Minibinder design against a bacterial thioredoxin-like fold domain-containing protein

The target, a thioredoxin-like fold domain-containing protein from Bacteria candidate phyla, is represented by this sequence: MTPVPILTERDQTAVRKEFERISGKVKLVAFSQELTAADLCRQNEQLVREVAALSEQITVEVLNLAIDRERAEAYGIDQVPAIVVEGARDYGLRFYGVPLGYEFSNLIDSIIVASTGVPALSEDTLASLRALASDVDIKVFSTPT

The starting design is a 63-residue minibinder: MVRAEKIGDLITVIIETDDFETENIVKKAIKAIKAGKFQPLELPSGSYQVLKIKDGKLLGLNN

Predicted structure:
Amino acid sequence: MTPVPILTERDQTAVRKEFERISGKVKLVAFSQELTAADLCRQNEQLVREVAALSEQITVEVLNLAIDRERAEAYGIDQVPAIVVEGARDYGLRFYGVPLGYEFSNLIDSIIVASTGVPALSEDTLASLRALASDVDIKVFSTPT
Amino acid sequence: MVRAEKIGDLITVIIETDDFETENIVKKAIKAIKAGKFQPLELPSGSYQVLKIKDGKLLGLNN
């Protein structure tokens, strides 16, 4: 039984064109849980699989937050649904919720960035990071319009 | 818009932007942290990206 696609044919065509810029392998690690936010988790898994199908460079792994606790802790995942976008290394790219609508382009761009290797930070920025006294969570939302 | 909250040893920065370049996102967060204007935050609705900085490094850096 095949679920109804989330991505339209137009979406798929546009994403395939964007994915021509992929320059290395990317793994999408989706975290789900069966009894919490089940509909959103199902939607997230389907989205991740549909996106991955648009490039041979993208693979998918689906993990359960309650079962795969060591993996969740290593990735810093504490809520579902979540997506880890991982290139040659884990560059810290995470998504929570199902990134549709305005956030979909952010997911696609993150995959391309992850495929290029380490996003370079300037030496000034790296020095500023090392000077921080606290850990930081940066939560990035798209401007609505 | 960039807003920050500090609870204990964790700083949370919320950034609403149309510029998703990692360098620019991180610079905005550092600027807000250095400004020291921490306030309680309410997360906007919807999905979002997270960048995590631990021990002065972007999460997932392996040496």
């Amino acid at each position: 039984m095949t679920p109804v696609p989330i991505l339209t044919e137009r979406d798929q065509t546009a994403v395939r064109k964007e994915f021509e810029r992929i320059s290395g392998k990317v793994k999408l690690v989706a975290f789900s849980q069966e009894l919490t936010a089940a509909d959103l988790c199902r939607q997230n898994e389907q989205l991740v699989r549909e996106v991955a199908a648009l490039s041979e460079q993208i693979t998918v792994e689906v993990l359960n937050l309650a079962i795969d606790r060591e993996r969740a802790e290593a990735y810093g995942i504490d809520q579902v649904p979540a997506i880890v976008v991982e290139g040659a290394r884990d560059y810290g790219l995470r998504f929570y919720g199902v990134p549709l609508g305005y956030e979909f382009s952010n997911l696609i761009d993150s995959i391309i960035v992850a495929s290029t290797g380490v996003p370079a930070l300037s030496e000034d920025t790296l020095a500023s990071l090392r000077a921080l006294a606290s850990d930081v969570d940066i939560k990035v939302f798209s401007t609505p319009t | 818009m960039v807003r920050a909250e500090k609870i204990g040893d964790l700083i949370t920065v919320i950034i609403e932007t149309d510029d998703f370049e990692t360098e620019n996102i991180v610079k905005k967060a550092i600027k807000a942290i250095k400004a020291g204007k921490f306030q309680p935050l309410e997360l906007p609705s919807g999905s979002y990206q997270v960048l995590k900085i631990k021990d002065g490094k972007l999460l997932g850096l392996n040496n």

The site centres on the target strand from D135 to S142, whose backbone hydrogen-bonds to strands of the binder. The binder also pairs with the target strand around R94 to Y96 and lays its helix against target T125, S128 and L129. Residues numbered up to 63 below are the binder's, and all higher numbers are the target's. Every structure and outcome here is computed, not measured.

Round 1 makes the swaps R3T and Q49M, and the predicted association with the target is on par with that of the starting design. Binder position 3 has no lasting contact in either form. On its strand, M49 keeps the glutamine's backbone hydrogen bond to target V140 and its contact with F95, and also leans on V140, while binder S47 loses touch with P99. Neither swap is kept.

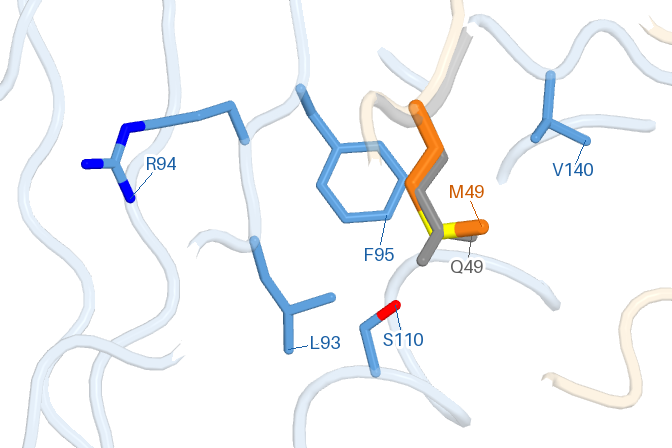
Q49M near target F95, S110 and V140, with the old side chain in gray, the new one in orange and target residues in blue. These views use one predicted model apiece and draw its polar contacts as dashes; the description keeps to bonds found in a majority of the models.

In round 2, the K54Y and K57L variant shows improved predicted binding. Both positions lie in a binder loop. Y54 only grazes target D135, where the lysine rested, and position 57 has no stable contact before or after. The gains appear elsewhere: binder F20 meets target Y102, Q49 hydrogen-bonds to S110 and V50 lies against R94, although S47 leaves P99 and E103. The local contacts do not explain the improvement, and neither swap can be credited alone. This becomes the best design so far.

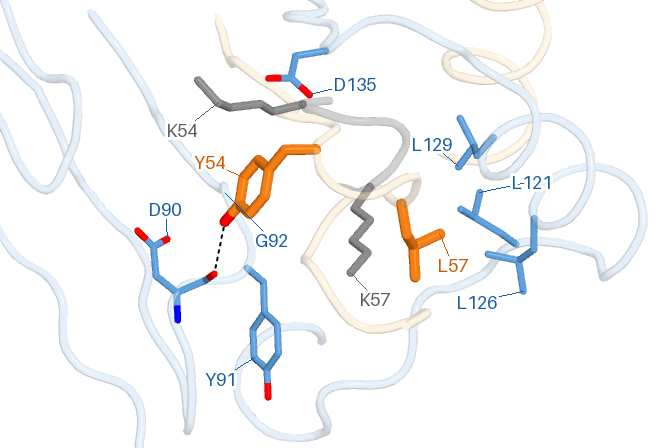
K54Y and K57L, with target D90, Y91, G92 and D135.

Round 3 puts Y48M in the sequence, and affinity is expected to stay about the same. Binder Y48, a strand residue, lies against target Y96, K139 and F141 and hydrogen-bonds to Q79. Methionine gives up the Q79 bond but keeps that packing and the backbone bond to Y96. Next door, binder Q49 gains a hydrogen bond to N106. An uncharged side chain that covers this largely aromatic patch may be enough. Y48 stays.

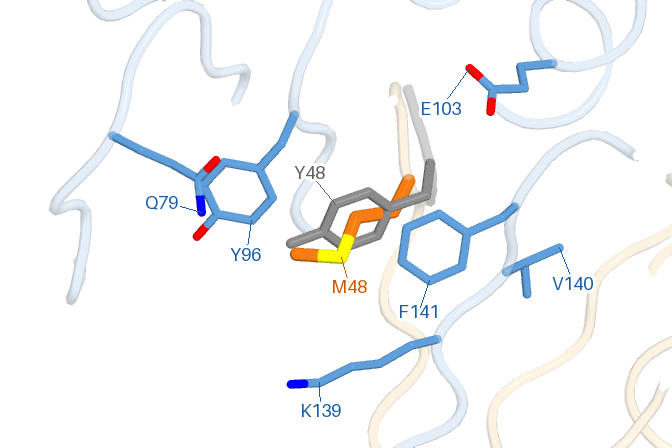
Y48M among target Q79, Y96, K139 and F141.

For the round 4 binder, carrying Y48R and Y54K, the modelled association is disfavored relative to the best design so far. R48 retains the tyrosine's contacts but brings a positive charge close to target K139, while K54 rests on D135 again. Repulsion from K139 is a plausible cause, though this round cannot separate the swaps. Both are dropped.

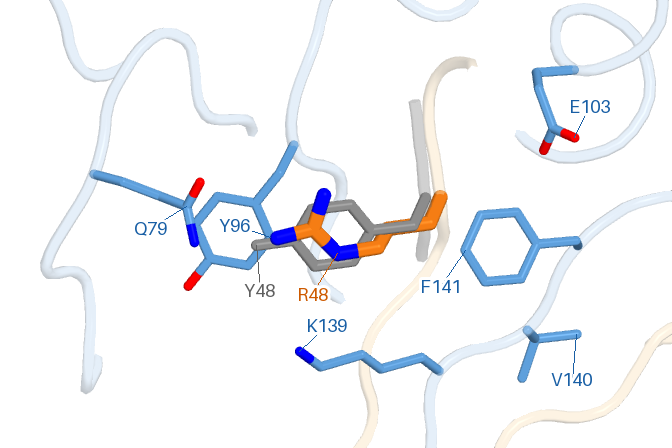
Y48R with target Q79, Y96, K139 and F141.

The E23Y and L57Y variant of round 5 shows greatly reduced predicted binding. E23, in the binder helix, hydrogen-bonds to the backbone of target S122 and the hydroxyls of S122 and T125, whereas loop residue L57 has no consistent contact. The variant cannot be placed reliably on the target, so its contacts are unknown. Loss of the E23 carboxylate is the likelier cause, but L57Y may contribute. Neither is kept.

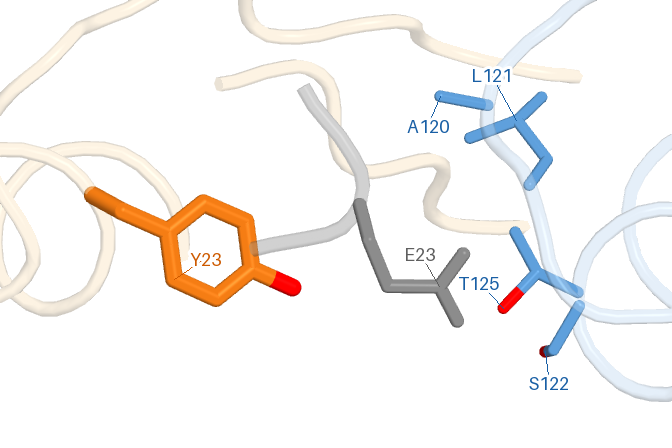
E23Y, with the variant overlaid on the earlier design's pose, near target L121, S122 and T125.

Once round 6 introduces D9H and E23L, affinity is predicted to be much lower. Binder D9, in a loop, bonds to target D135 through its backbone, which histidine could in principle do too. Leucine at 23, however, has no side-chain atoms that can accept hydrogen bonds from S122 and T125. That points toward position 23 again, although the swaps come together and the variant's placement is too uncertain to inspect. Both are discarded.

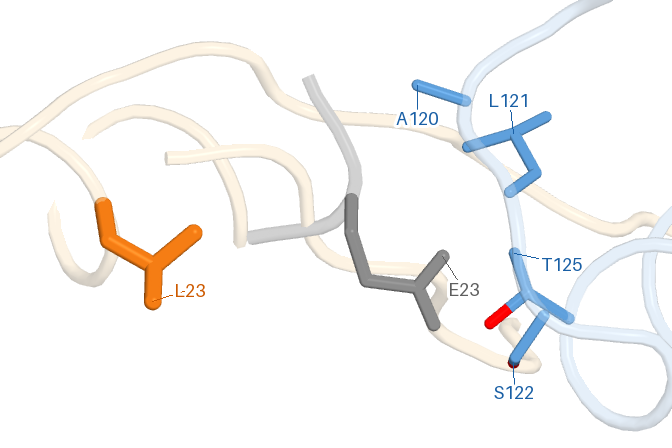
E23L, with the variant superimposed on the earlier design's pose, beside target L121, S122 and T125.

In round 7, the computed association of the binder carrying E23D is on par with the best design so far. The shorter aspartate no longer packs against target T125, but it still touches L121 and S122 and preserves the hydrogen bonds to S122 and T125. This suggests that the carboxylate matters more than the length of the side chain. E23 is retained.

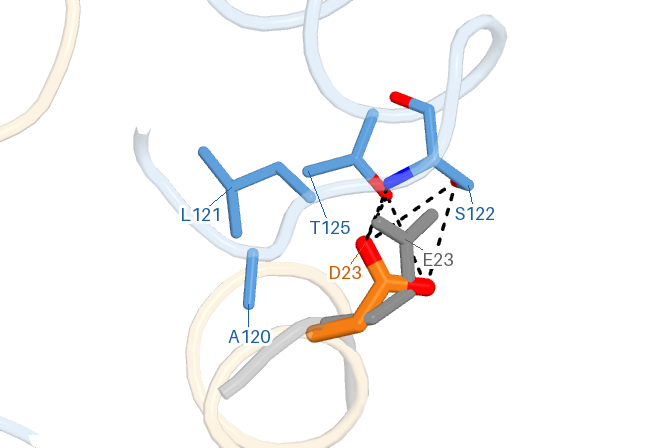
E23D next to target A120, L121, S122 and T125.

Round 8 pairs T17L with Q49L, and the variant shows essentially unchanged predicted binding. Binder strand position 17 holds target F141 and T143 through its backbone, and leucine does the same. L49 loses the glutamine's hydrogen bond to S110 but keeps the F95 contact and the backbone bond to V140. The intact strand pairing may be why the swaps are tolerated. Neither is carried forward.

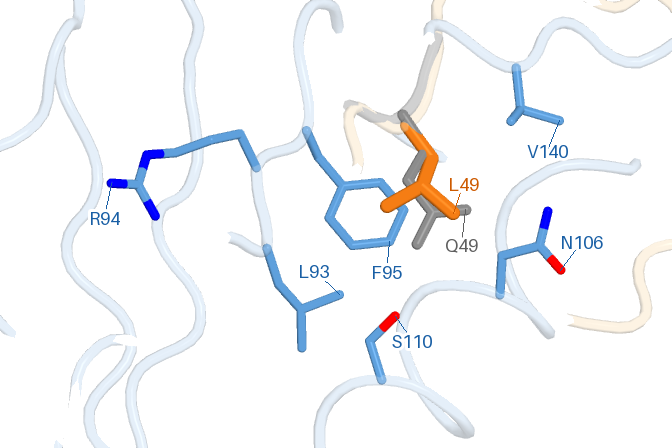
Q49L with target F95, N106, S110 and V140.

With Q49R and L59P in the sequence in round 9, affinity is expected to be higher. R49 gives up the S110 hydrogen bond, but its long side chain lies along target N106 and V140 as well as F95. In the binder loop, P59 keeps the leucine's contact with Y91 and loses that with L93. Binder D18 also reaches T145, while F20 leaves N106 and V140. Broader packing by arginine or a loop stiffened by proline could account for the gain. Both swaps enter the best design so far.

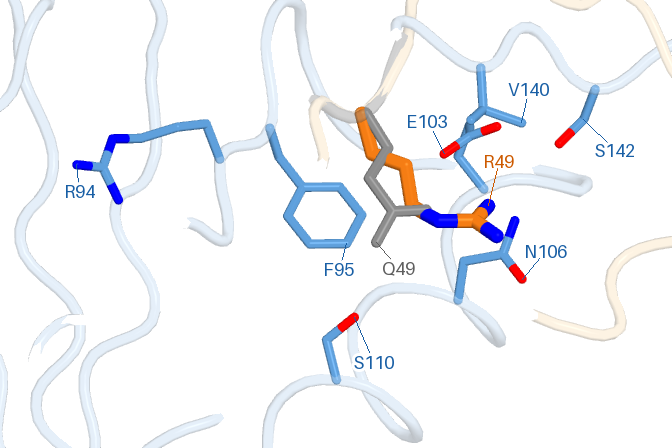
Q49R among target F95, N106, S110 and V140.

For the binder carrying E23W in round 10, the predicted association is strongly disfavored relative to the best design so far. Tryptophan touches only target L121, and the hydrogen bonds to S122 and T125 disappear. The binder shifts, with F20 leaving S142 and V26 leaving T125. This lone swap supports the earlier inference that the spot suits a carboxylate and is a poor home for bulky, less polar groups. E23 stays.

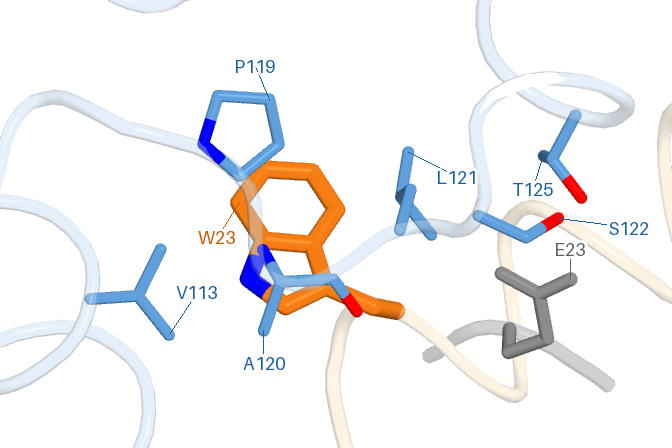
E23W near target P119, L121, S122 and T125.

In round 11, the L51V variant shows sharply reduced binding in the prediction. Both residues make the same backbone hydrogen bond from the binder strand to target I138, and valine even adds packing there. Elsewhere, binder D18 loses T145 and F20 regains N106. These small changes do not explain so large a drop. L51 is retained.

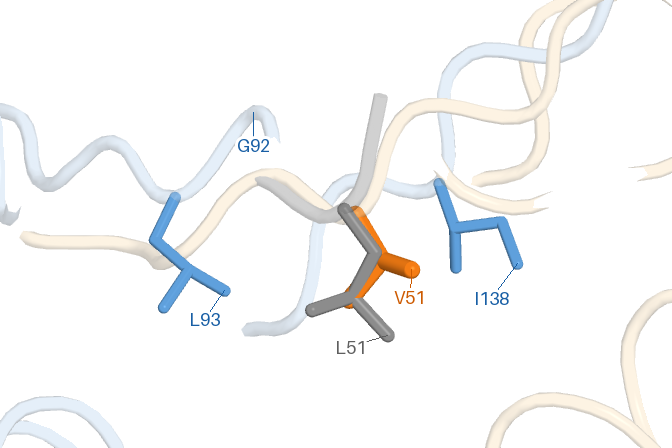
L51V with target G92, L93 and I138.

Once round 12 brings in Y48D, the computed affinity is lower. Aspartate holds none of the tyrosine's contacts with target Q79, Y96, K139 or F141. The binder settles into a different position, in which I15 no longer rests on I138. A short, charged side chain seems unable to cover this patch, even with a charge opposite to that of K139. The swap is dropped.

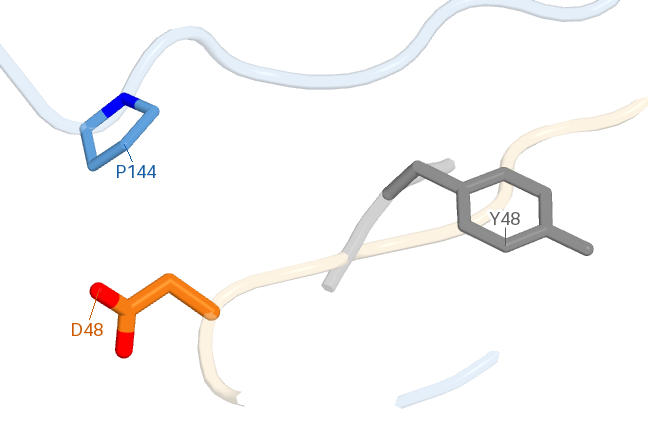
Y48D, with the old binder overlaid on the new pose and target P144 drawn.

Round 13 makes Y54K alone, and the modelled association is favored over the best design so far. Either residue sits against target D135 in this background, but with lysine, binder L57 reaches D90 and S47 regains G97. A positive charge may suit the acidic D135, although no salt bridge appears. The swap is kept, restoring the starting residue. It also suggests that Y48R caused the loss in round 4 and that K57L may have driven round 2, though those backgrounds differ.

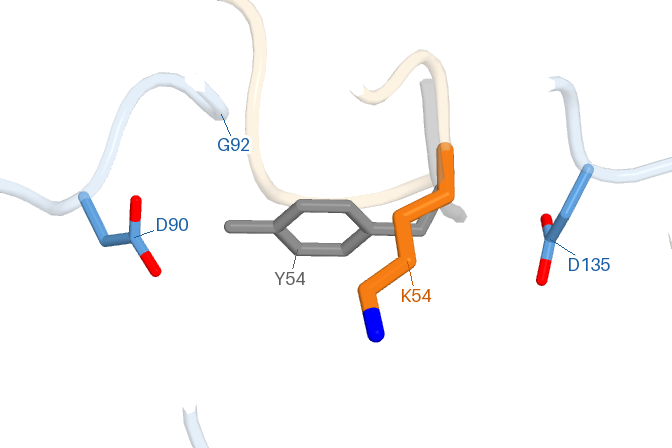
Y54K beside target D90, G92 and D135.

The F20Y variant of round 14 shows about the same predicted binding as the best design so far. The ring of this binder loop residue still lies on target Y102 and S142, and the added hydroxyl allows a hydrogen bond to the backbone of T143. Binder D18 meanwhile loses its hydrogen bond to T145, so the changes may cancel. F20 stays.

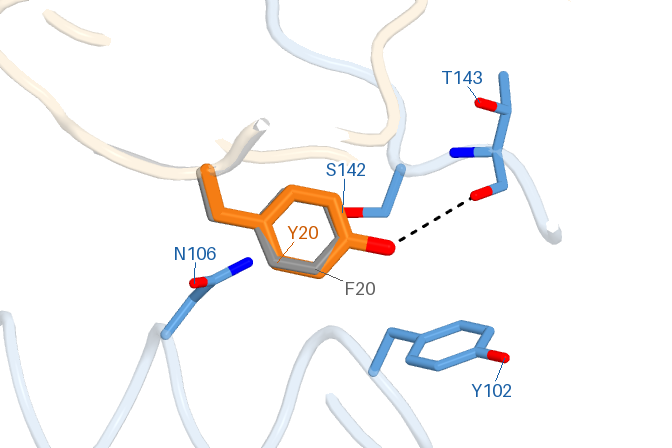
F20Y with target Y102, N106, S142 and T143.

With Y48R alone in round 15, affinity is expected to be much lower. Arginine makes backbone hydrogen bonds to target Y96 and V140, but the tyrosine's packing against Y96, K139 and F141 is gone, as is its bond to Q79. Binder L43 also comes away from F141. Arginine fares poorly both here and in round 4, where it keeps the packing, so its charge is probably part of the problem. The swap is discarded.

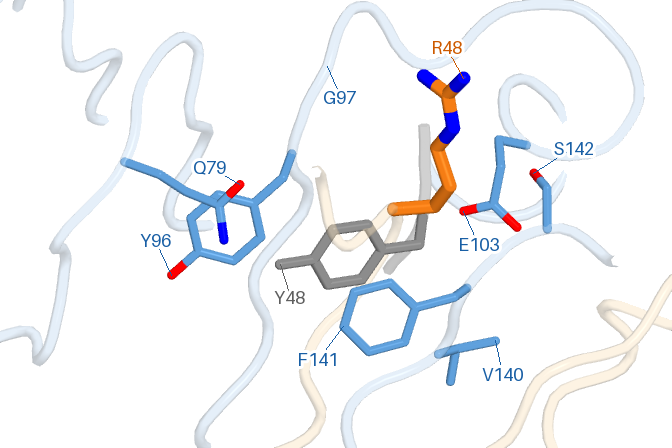
Y48R near target Q79, Y96, V140 and F141.

For the round 16 binder, carrying Y48K and V50K, the computed association is strongly disfavored relative to the best design so far. K48 still touches target Y96 and F141 but loses Q79 and K139. Further along the strand, K50 forms a salt bridge with D137 and trades the valine's contact with Y96 for one with K139. The salt bridge apparently cannot offset the cost of these substitutions, though each swap's share is unknown. Neither is kept.

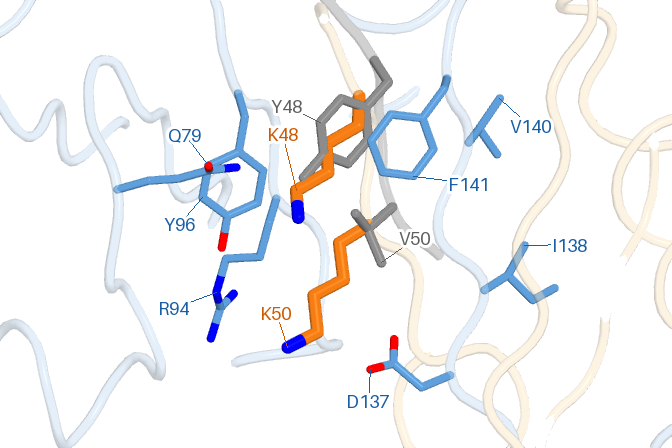
Y48K and V50K among target Q79, R94, Y96, D137 and F141.

In round 17, the V13L variant shows no real change in predicted binding. Either residue at this binder strand position pairs with target D137 and K139 through backbone hydrogen bonds alone, which probably explains why a slightly larger side chain matters little. V13 is retained.

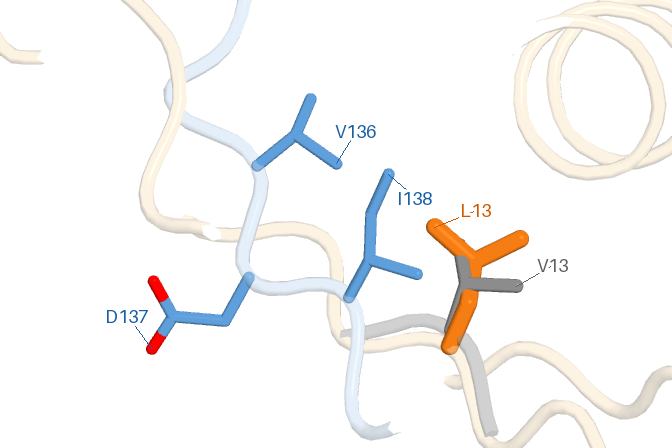
V13L alongside target V136, D137 and I138.

The best design overall comes from round 13. It differs from the start by Q49R, K57L and L59P, is predicted to bind far better, and has a confidently modelled interface.

Its sequence is: MVRAEKIGDLITVIIETDDFETENIVKKAIKAIKAGKFQPLELPSGSYRVLKIKDGLLPGLNN

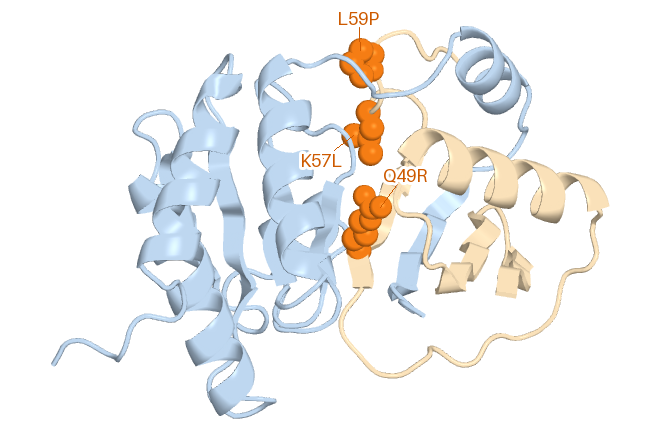
The whole final complex, with the target in pale blue, the binder in pale orange and the side chains that differ from the start as orange spheres.

The predictions favor a binder that pairs its backbone with target D135 to T143, through binder positions 9 to 17 and 49 to 53, and with R94 and Y96, through positions 50 and 48. Nonpolar helix residues I25, V26, A29, I30 and I33 cover target L129, L132, V136, I138 and V140, though no round tests them. Binder position 23 does best with a carboxylate, glutamate or aspartate, facing S122 and T125. Position 48 does best with a sizeable uncharged side chain, tyrosine or methionine, across Y96, K139 and F141.

The predictions also favor R49 together with P59, and K54 in a loop carrying L57, while positions 13, 17, 20 and 49 tolerate the alternatives tried. What they advise against is an aromatic or nonpolar residue at 23, a charge of either sign at 48, and valine in place of L51, however conservative that swap looks.